The binder covered a surface of eukaryotic translation initiation factor 4E where several helices and their adjoining loops presented an exposed tryptophan and a patch of leucines and valines, bordered by charged and polar side chains. All structures and binding outcomes described here were computed rather than measured.

Target sequence: MASGDSEKHELNEPWAIWEQREQGKNMSYGDKLFKLCSFSTVEEFWGYWNNIPSPSQVLFDGFTRKKFADRTVEGFAVFKEGIVPEWEDPENKNGGEWSIRKGALVLFTCGEAVDSFVSLQLPEVGAQELDAFWEKLVLGAIGELIDSGNEVTGVRVIHKNNKKDKKDSGNNYRYEIWLRGVSRAKADEIRNKTLDVVNSGSSGAPWVSNEFLYKKH

Starting binder sequence: MKTHEELLEEMRQITKALDDILYKLLKLRNAARKSGDSEIAEDADKAAFPVFLVFFQVREAVKRLE

The predicted pose of the binder on its target:
Amino acid sequence: MASGDSEKHELNEPWAIWEQREQGKNMSYGDKLFKLCSFSTVEEFWGYWNNIPSPSQVLFDGFTRKKFADRTVEGFAVFKEGIVPEWEDPENKNGGEWSIRKGALVLFTCGEAVDSFVSLQLPEVGAQELDAFWEKLVLGAIGELIDSGNEVTGVRVIHKNNKKDKKDSGNNYRYEIWLRGVSRAKADEIRNKTLDVVNSGSSGAPWVSNEFLYKKH
Amino acid sequence: MKTHEELLEEMRQITKALDDILYKLLKLRNAARKSGDSEIAEDADKAAFPVFLVFFQVREAVKRLE
């Protein structure tokens, strides 16, 4: 037995974690997506995961989105290595995605007007729930608990604070599961397995199937 | 008599054990799928979900209690 060297627990496929940034005035389209890391083992995953700021720390803290000196982060993605989190990627182009929206819990401060729109009629998600749901979705994807291993290309979480008259109006989080081209029956199966995964544990109100919208790419 | 922090550390060790069990079940499932043994693959896949659930129950409790 090799002493002082832990056995590496290989994942079935390598994955990458991406940061999606708000597009600045002088940024090209490709400047929105930044690969933070790639991993192929459980040990590598936890090493990166435990050191990447969680969505609640950077996307929305109940008051505003965090601004860094060099960027503003609007989302995170975890995709199979070699697949760019864009509709135009060959693995995504003929596929689709499940998406689900959750209202972001907006906190008010005494004496200040809130500069965020409240999402109407969506179940609310606070900071701990945001992080817990995202972690469950990511683990379900990389562990291949939500598909057979061949259908999901990646998962994404996006924070939006849109004007009321837009499709995604209000202050909300959107969770997405991106798929290769599959039958609708297979897509429905993946949605149902995703519900089992994200409803595990003690986090917030359970997700339900009628909250999901399917969108072909 | 164990302190709060000692009990919390035991919970962390349980979380690590659950993570390892989950990995082994998923690895078994994947190997069985590759070999065409659909019975073992299905049983391992079904067993993985309860382990995943317990893992998150304990992990979320640890985070709340820290």

The binder was a 66-residue minibinder. Its first helix ran from the target's Trp46 and His9 toward Glu144, while its second lay across the target's Leu139, Leu145 and Val197 and the loop from Ser200 to Ser203. Each trial was compared with the parent sequence, meaning the best design up to that point.

The first trial, E60K, was predicted to impair binding severely. On the binder's second helix, Glu60 had formed a salt bridge with the target's Lys136 and hydrogen bonds to Ser202 and Ser203. The variant could not be placed reliably, but a positive charge beside Lys136 plausibly turned attraction into repulsion.

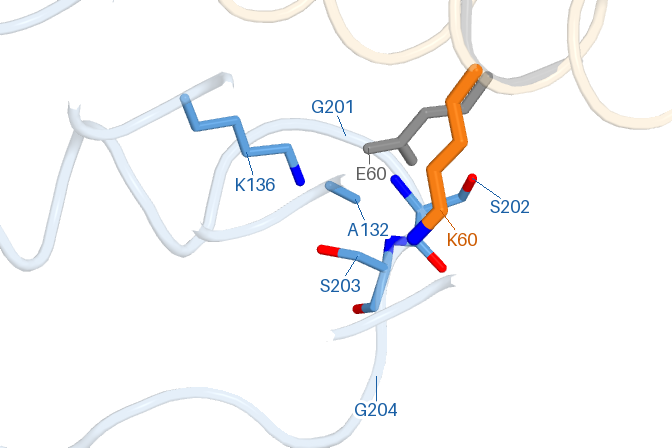
E60K laid onto the parent's pose, with the old side chain gray, the new one orange, and target residues including Lys136, Ser202 and Ser203 blue. Each close-up shows one of several predicted models, with close polar atoms joined by dashes; the text goes by what most predictions agree on, which may be fewer bonds.

D19S+L26A, both in the first helix, gave a far poorer predicted binder. Asp19 had hydrogen-bonded to the target's Trp46, and Leu26 had rested against its Gly143. No dependable complex emerged. Shorter side chains may have fallen short of both partners, though neither replacement could be blamed individually.

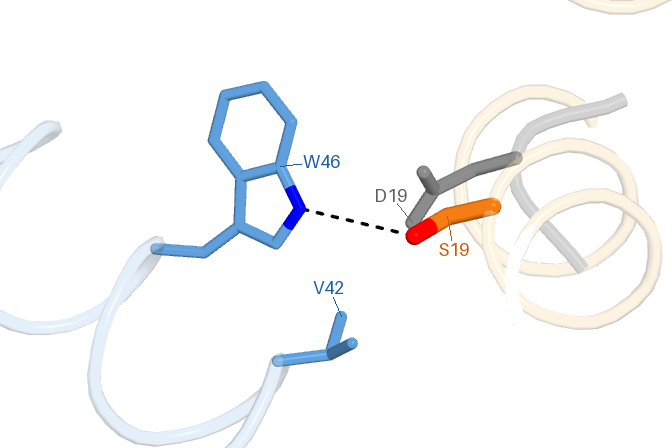
D19S beside the target's Val42 and Trp46.

Y23S underperformed in silico by a wide margin. From the first helix, Tyr23 had lain against the target's His9, Glu10 and Val42 and hydrogen-bonded to the Glu10 backbone. The variant's position was uncertain. Serine retained a hydroxyl, but probably lacked the reach and packing surface of the aromatic ring.

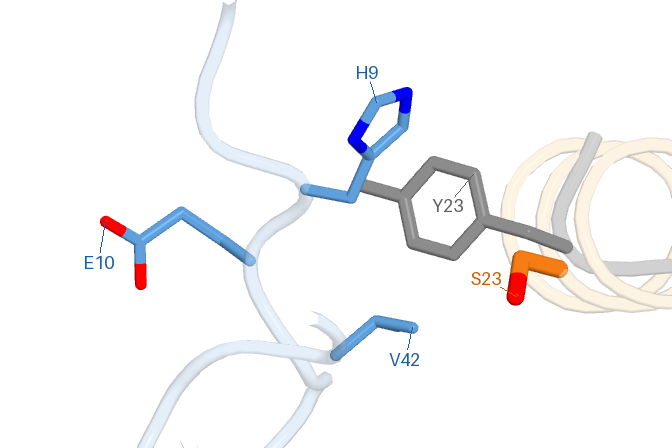
Y23S laid onto the parent's pose, near the target's His9, Glu10 and Val42.

F56M+Q57T, in the second helix, was predicted to improve binding. Phe56 had contacted the target's Glu135, Lys136 and Leu139, whereas Met56 kept only Lys136, and binder residue 57 grazed the target's Gly201 both before and after. Flexible methionine may have suited this charged edge better than a rigid ring, but the contacts did not explain the gain or show which replacement supplied it. Both entered the parent sequence.

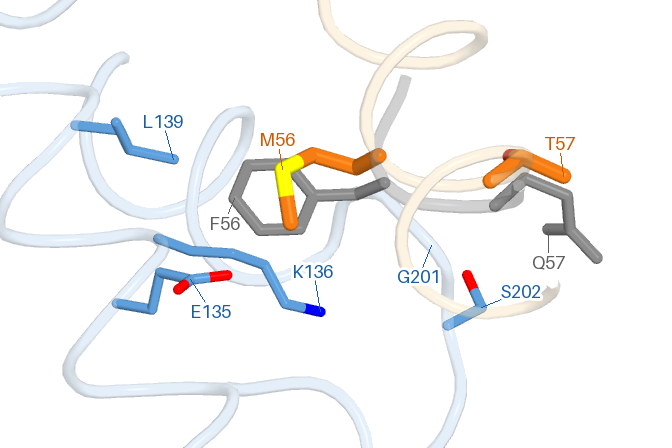
F56M+Q57T with the target's Glu135, Lys136, Leu139 and Gly201.

F52V was predicted to destabilize the complex greatly. Phe52 had projected from the second helix into the patch formed by the target's Leu139, Leu145, Val197 and Ser200. Valine yielded no trustworthy binding arrangement, presumably because it was too small to span that patch despite being hydrophobic.

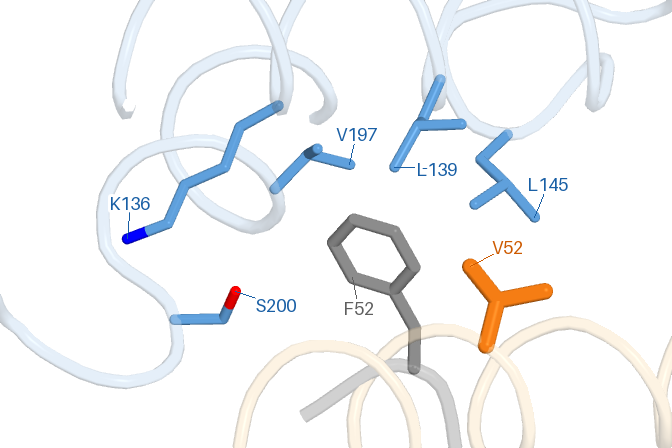
F52V among the target's Leu139, Leu145, Val197 and Ser200.

At the same position, F52Q was expected to hurt badly, and it too left the binder's placement unresolved. Glutamine offered more length than valine, but would have put a polar amide among the target's leucines and valine. Together, the two trials suggested a need for both bulk and hydrophobicity.

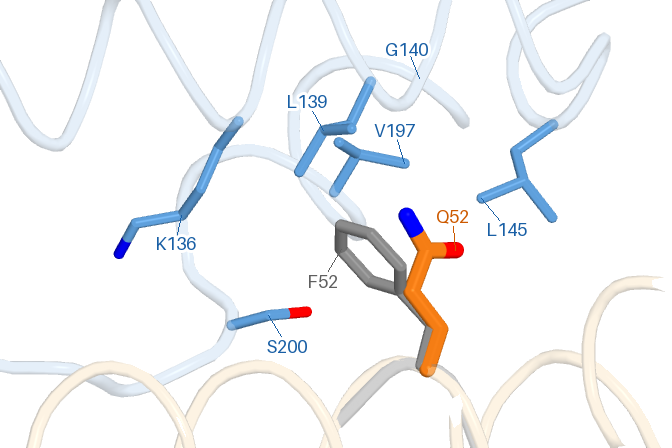
F52Q laid onto the parent's pose, among the target's Leu139, Leu145 and Val197.

R59K produced a much poorer predicted binder. Arg59, on the second helix, had leaned on the target's Trp46 while forming a salt bridge with Glu135. The variant's contacts could not be assigned with confidence. Since lysine preserved the charge, the likely loss was arginine's flat guanidinium group, which can engage a ring and a carboxylate at once.

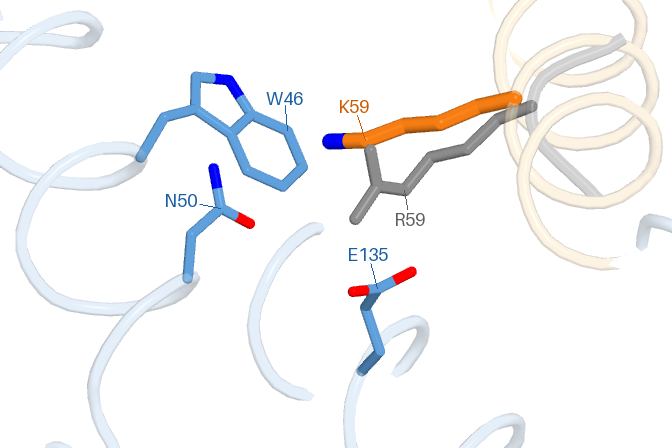
R59K laid onto the parent's pose, beside the target's Trp46, Asn50 and Glu135.

A48M outperformed the parent sequence in silico by a large margin. Ala48, on the second helix, had scarcely reached the target's Leu145, whereas methionine settled against it, apparently filling spare hydrophobic space. On the first helix, Lys27 gained hydrogen bonds to the target's Asn12 and Glu10 backbone, and Leu26 took over from Arg29 in packing against the target's Glu144. Met48 was carried forward.

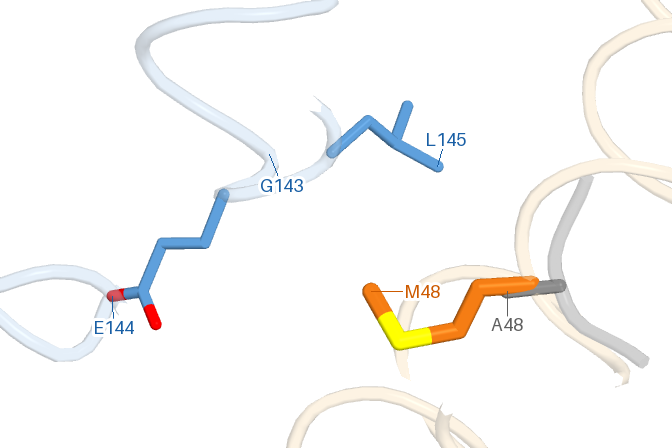
A48M next to the target's Gly143, Glu144 and Leu145.

L53D was predicted to stabilize the complex. Like leucine, aspartate at this second-helix position touched the target's Ser200, but it added a hydrogen bond to the Gly201 backbone, suggesting that a polar group suited this loop. The binder's Leu26 also gained contact with the target's Gly143, and its Glu60 bonded to the backbone of the target's Ser203. Asp53 joined the parent sequence.

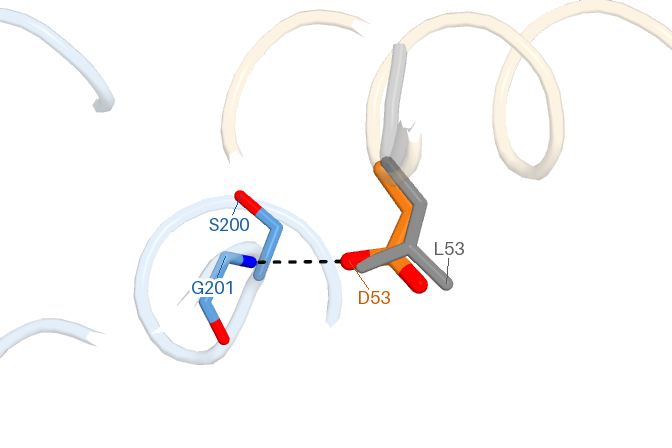
L53D beside the target's Ser200 and Gly201.

D20E left predicted binding about the same. Asp20, on the first helix, had only brushed the target's His9, while the longer glutamate packed against it and formed a hydrogen bond. The cost of ordering a flexible, well-hydrated side chain may have offset that gain. The parent sequence kept Asp20.

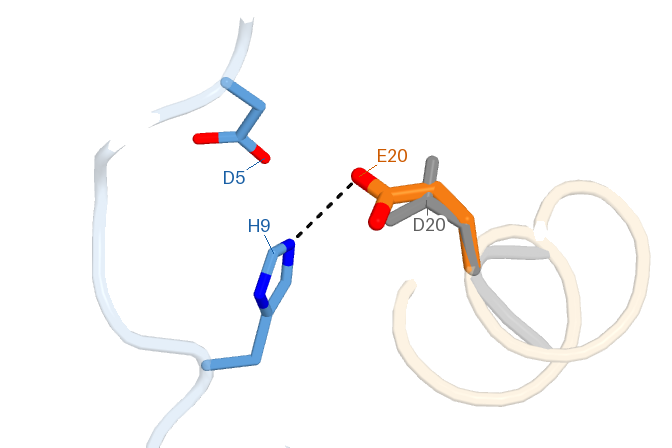
D20E near the target's Asp5 and His9.

E60Y performed on a par with the parent sequence in silico and was not retained. Tyrosine gave up glutamate's links to the target's Lys136, Ser202 and Ser203, instead touching Ala132 and hydrogen-bonding to Glu135. The binder's Met56 gained contact with the target's Leu139, while its Lys63 lost a salt bridge to the target's Glu135. The new contacts apparently made up for the old.

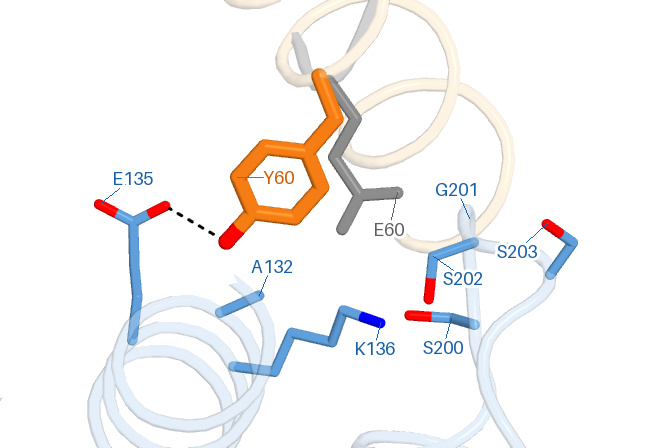
E60Y with the target's Ala132, Glu135, Lys136 and Ser203.

N30Y+E60I was expected neither to help nor to hurt appreciably. On the first helix, Asn30's hydrogen bonds to the target's Asn12 and Glu144 gave way to tyrosine packing against Asn12. Ile60 exchanged glutamate's polar network for contact with the target's Gly201. The binder's Phe52 also reached the target's Lys136, while its Leu26 left the target's Gly143. Opposing effects of the two replacements could not be excluded, and neither was kept.

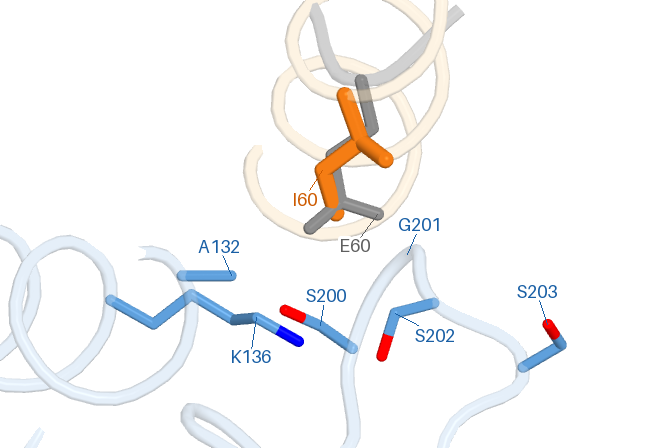
E60I near the target's Lys136, Gly201, Ser202 and Ser203.

T57I made an essentially equivalent predicted binder. Isoleucine sat more fully against the target's Gly201 than threonine had, but a loop glycine probably offered little hydrophobic surface to bury. Thr57 stayed in the parent sequence.

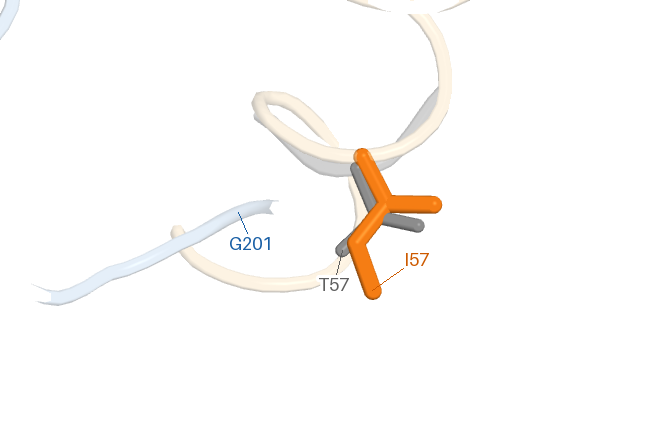
T57I beside the target's Gly201.

R33M+F55P was predicted to impair binding sharply. Arg33, on the first helix, had hydrogen-bonded to the backbone of the target's Ser148, and Phe55, on the second, had lain against the target's Trp46. No reliable arrangement was found for the variant. Methionine could not donate that hydrogen bond, and proline both removed an aromatic ring and risked distorting the helix, but the trial did not separate these possible causes.

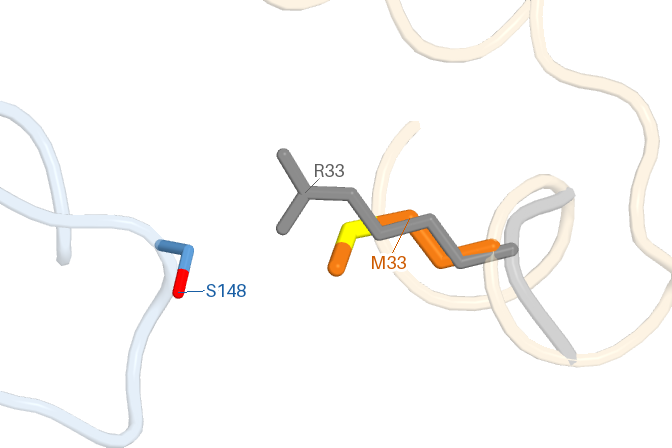
R33M next to the target's Ser148.

M48W underperformed heavily in silico. Tryptophan still contacted the target's Leu145, as methionine had, but its neighbours shifted. The binder's Leu26 lost the target's Glu144, its Phe49 exchanged the target's Ser200 for Leu145, and its Phe52 gained the target's Lys136. The rigid indole may have crowded a space that methionine fitted, although these modest shifts did not fully explain so large a drop.

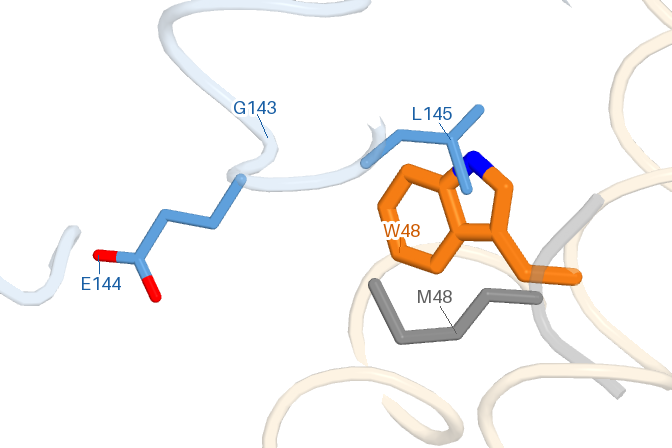
M48W with the target's Gly143, Glu144 and Leu145.

The best design of the series carried A48M+L53D+F56M+Q57T. It was a far better predicted binder than the starting sequence, and its interface was modelled with confidence.

Final binder sequence: MKTHEELLEEMRQITKALDDILYKLLKLRNAARKSGDSEIAEDADKAMFPVFDVFMTVREAVKRLE

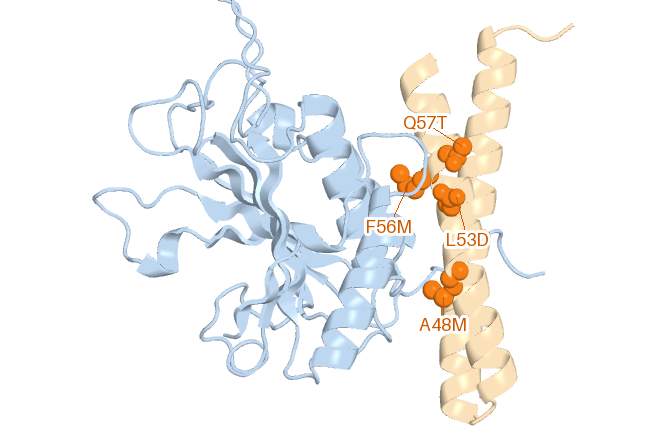
The whole final complex, with the target pale blue, the binder pale orange, and side chains that differ from the start as orange spheres.

For this target, the predictions favored a closely fitted hydrophobic centre, with the binder's large aromatic Phe52 over the target's Leu139, Leu145 and Val197, and its flexible Met48 against Leu145. They also favored the binder's Tyr23 at the target's His9 and Glu10, and its Arg59 between the target's Trp46 and Glu135. Beside the target's Gly201, a hydrogen-bonding aspartate at binder position 53 was preferred to leucine. Support for the binder's Met56 and Thr57, and for keeping its Asp19, Leu26, Arg33 and Phe55, came only from paired replacements.

The edges were more permissive, as binder position 20 accepted either acidic residue, position 57 accepted threonine or isoleucine, and position 60 accepted glutamate, tyrosine or, alongside N30Y, isoleucine. The predictions disfavored lysine at 59 or 60, a small side chain at 23, a smaller or polar one at 52, and either too little or too much bulk at 48. Proline within the second helix, though tried only in a pair, also appeared best avoided.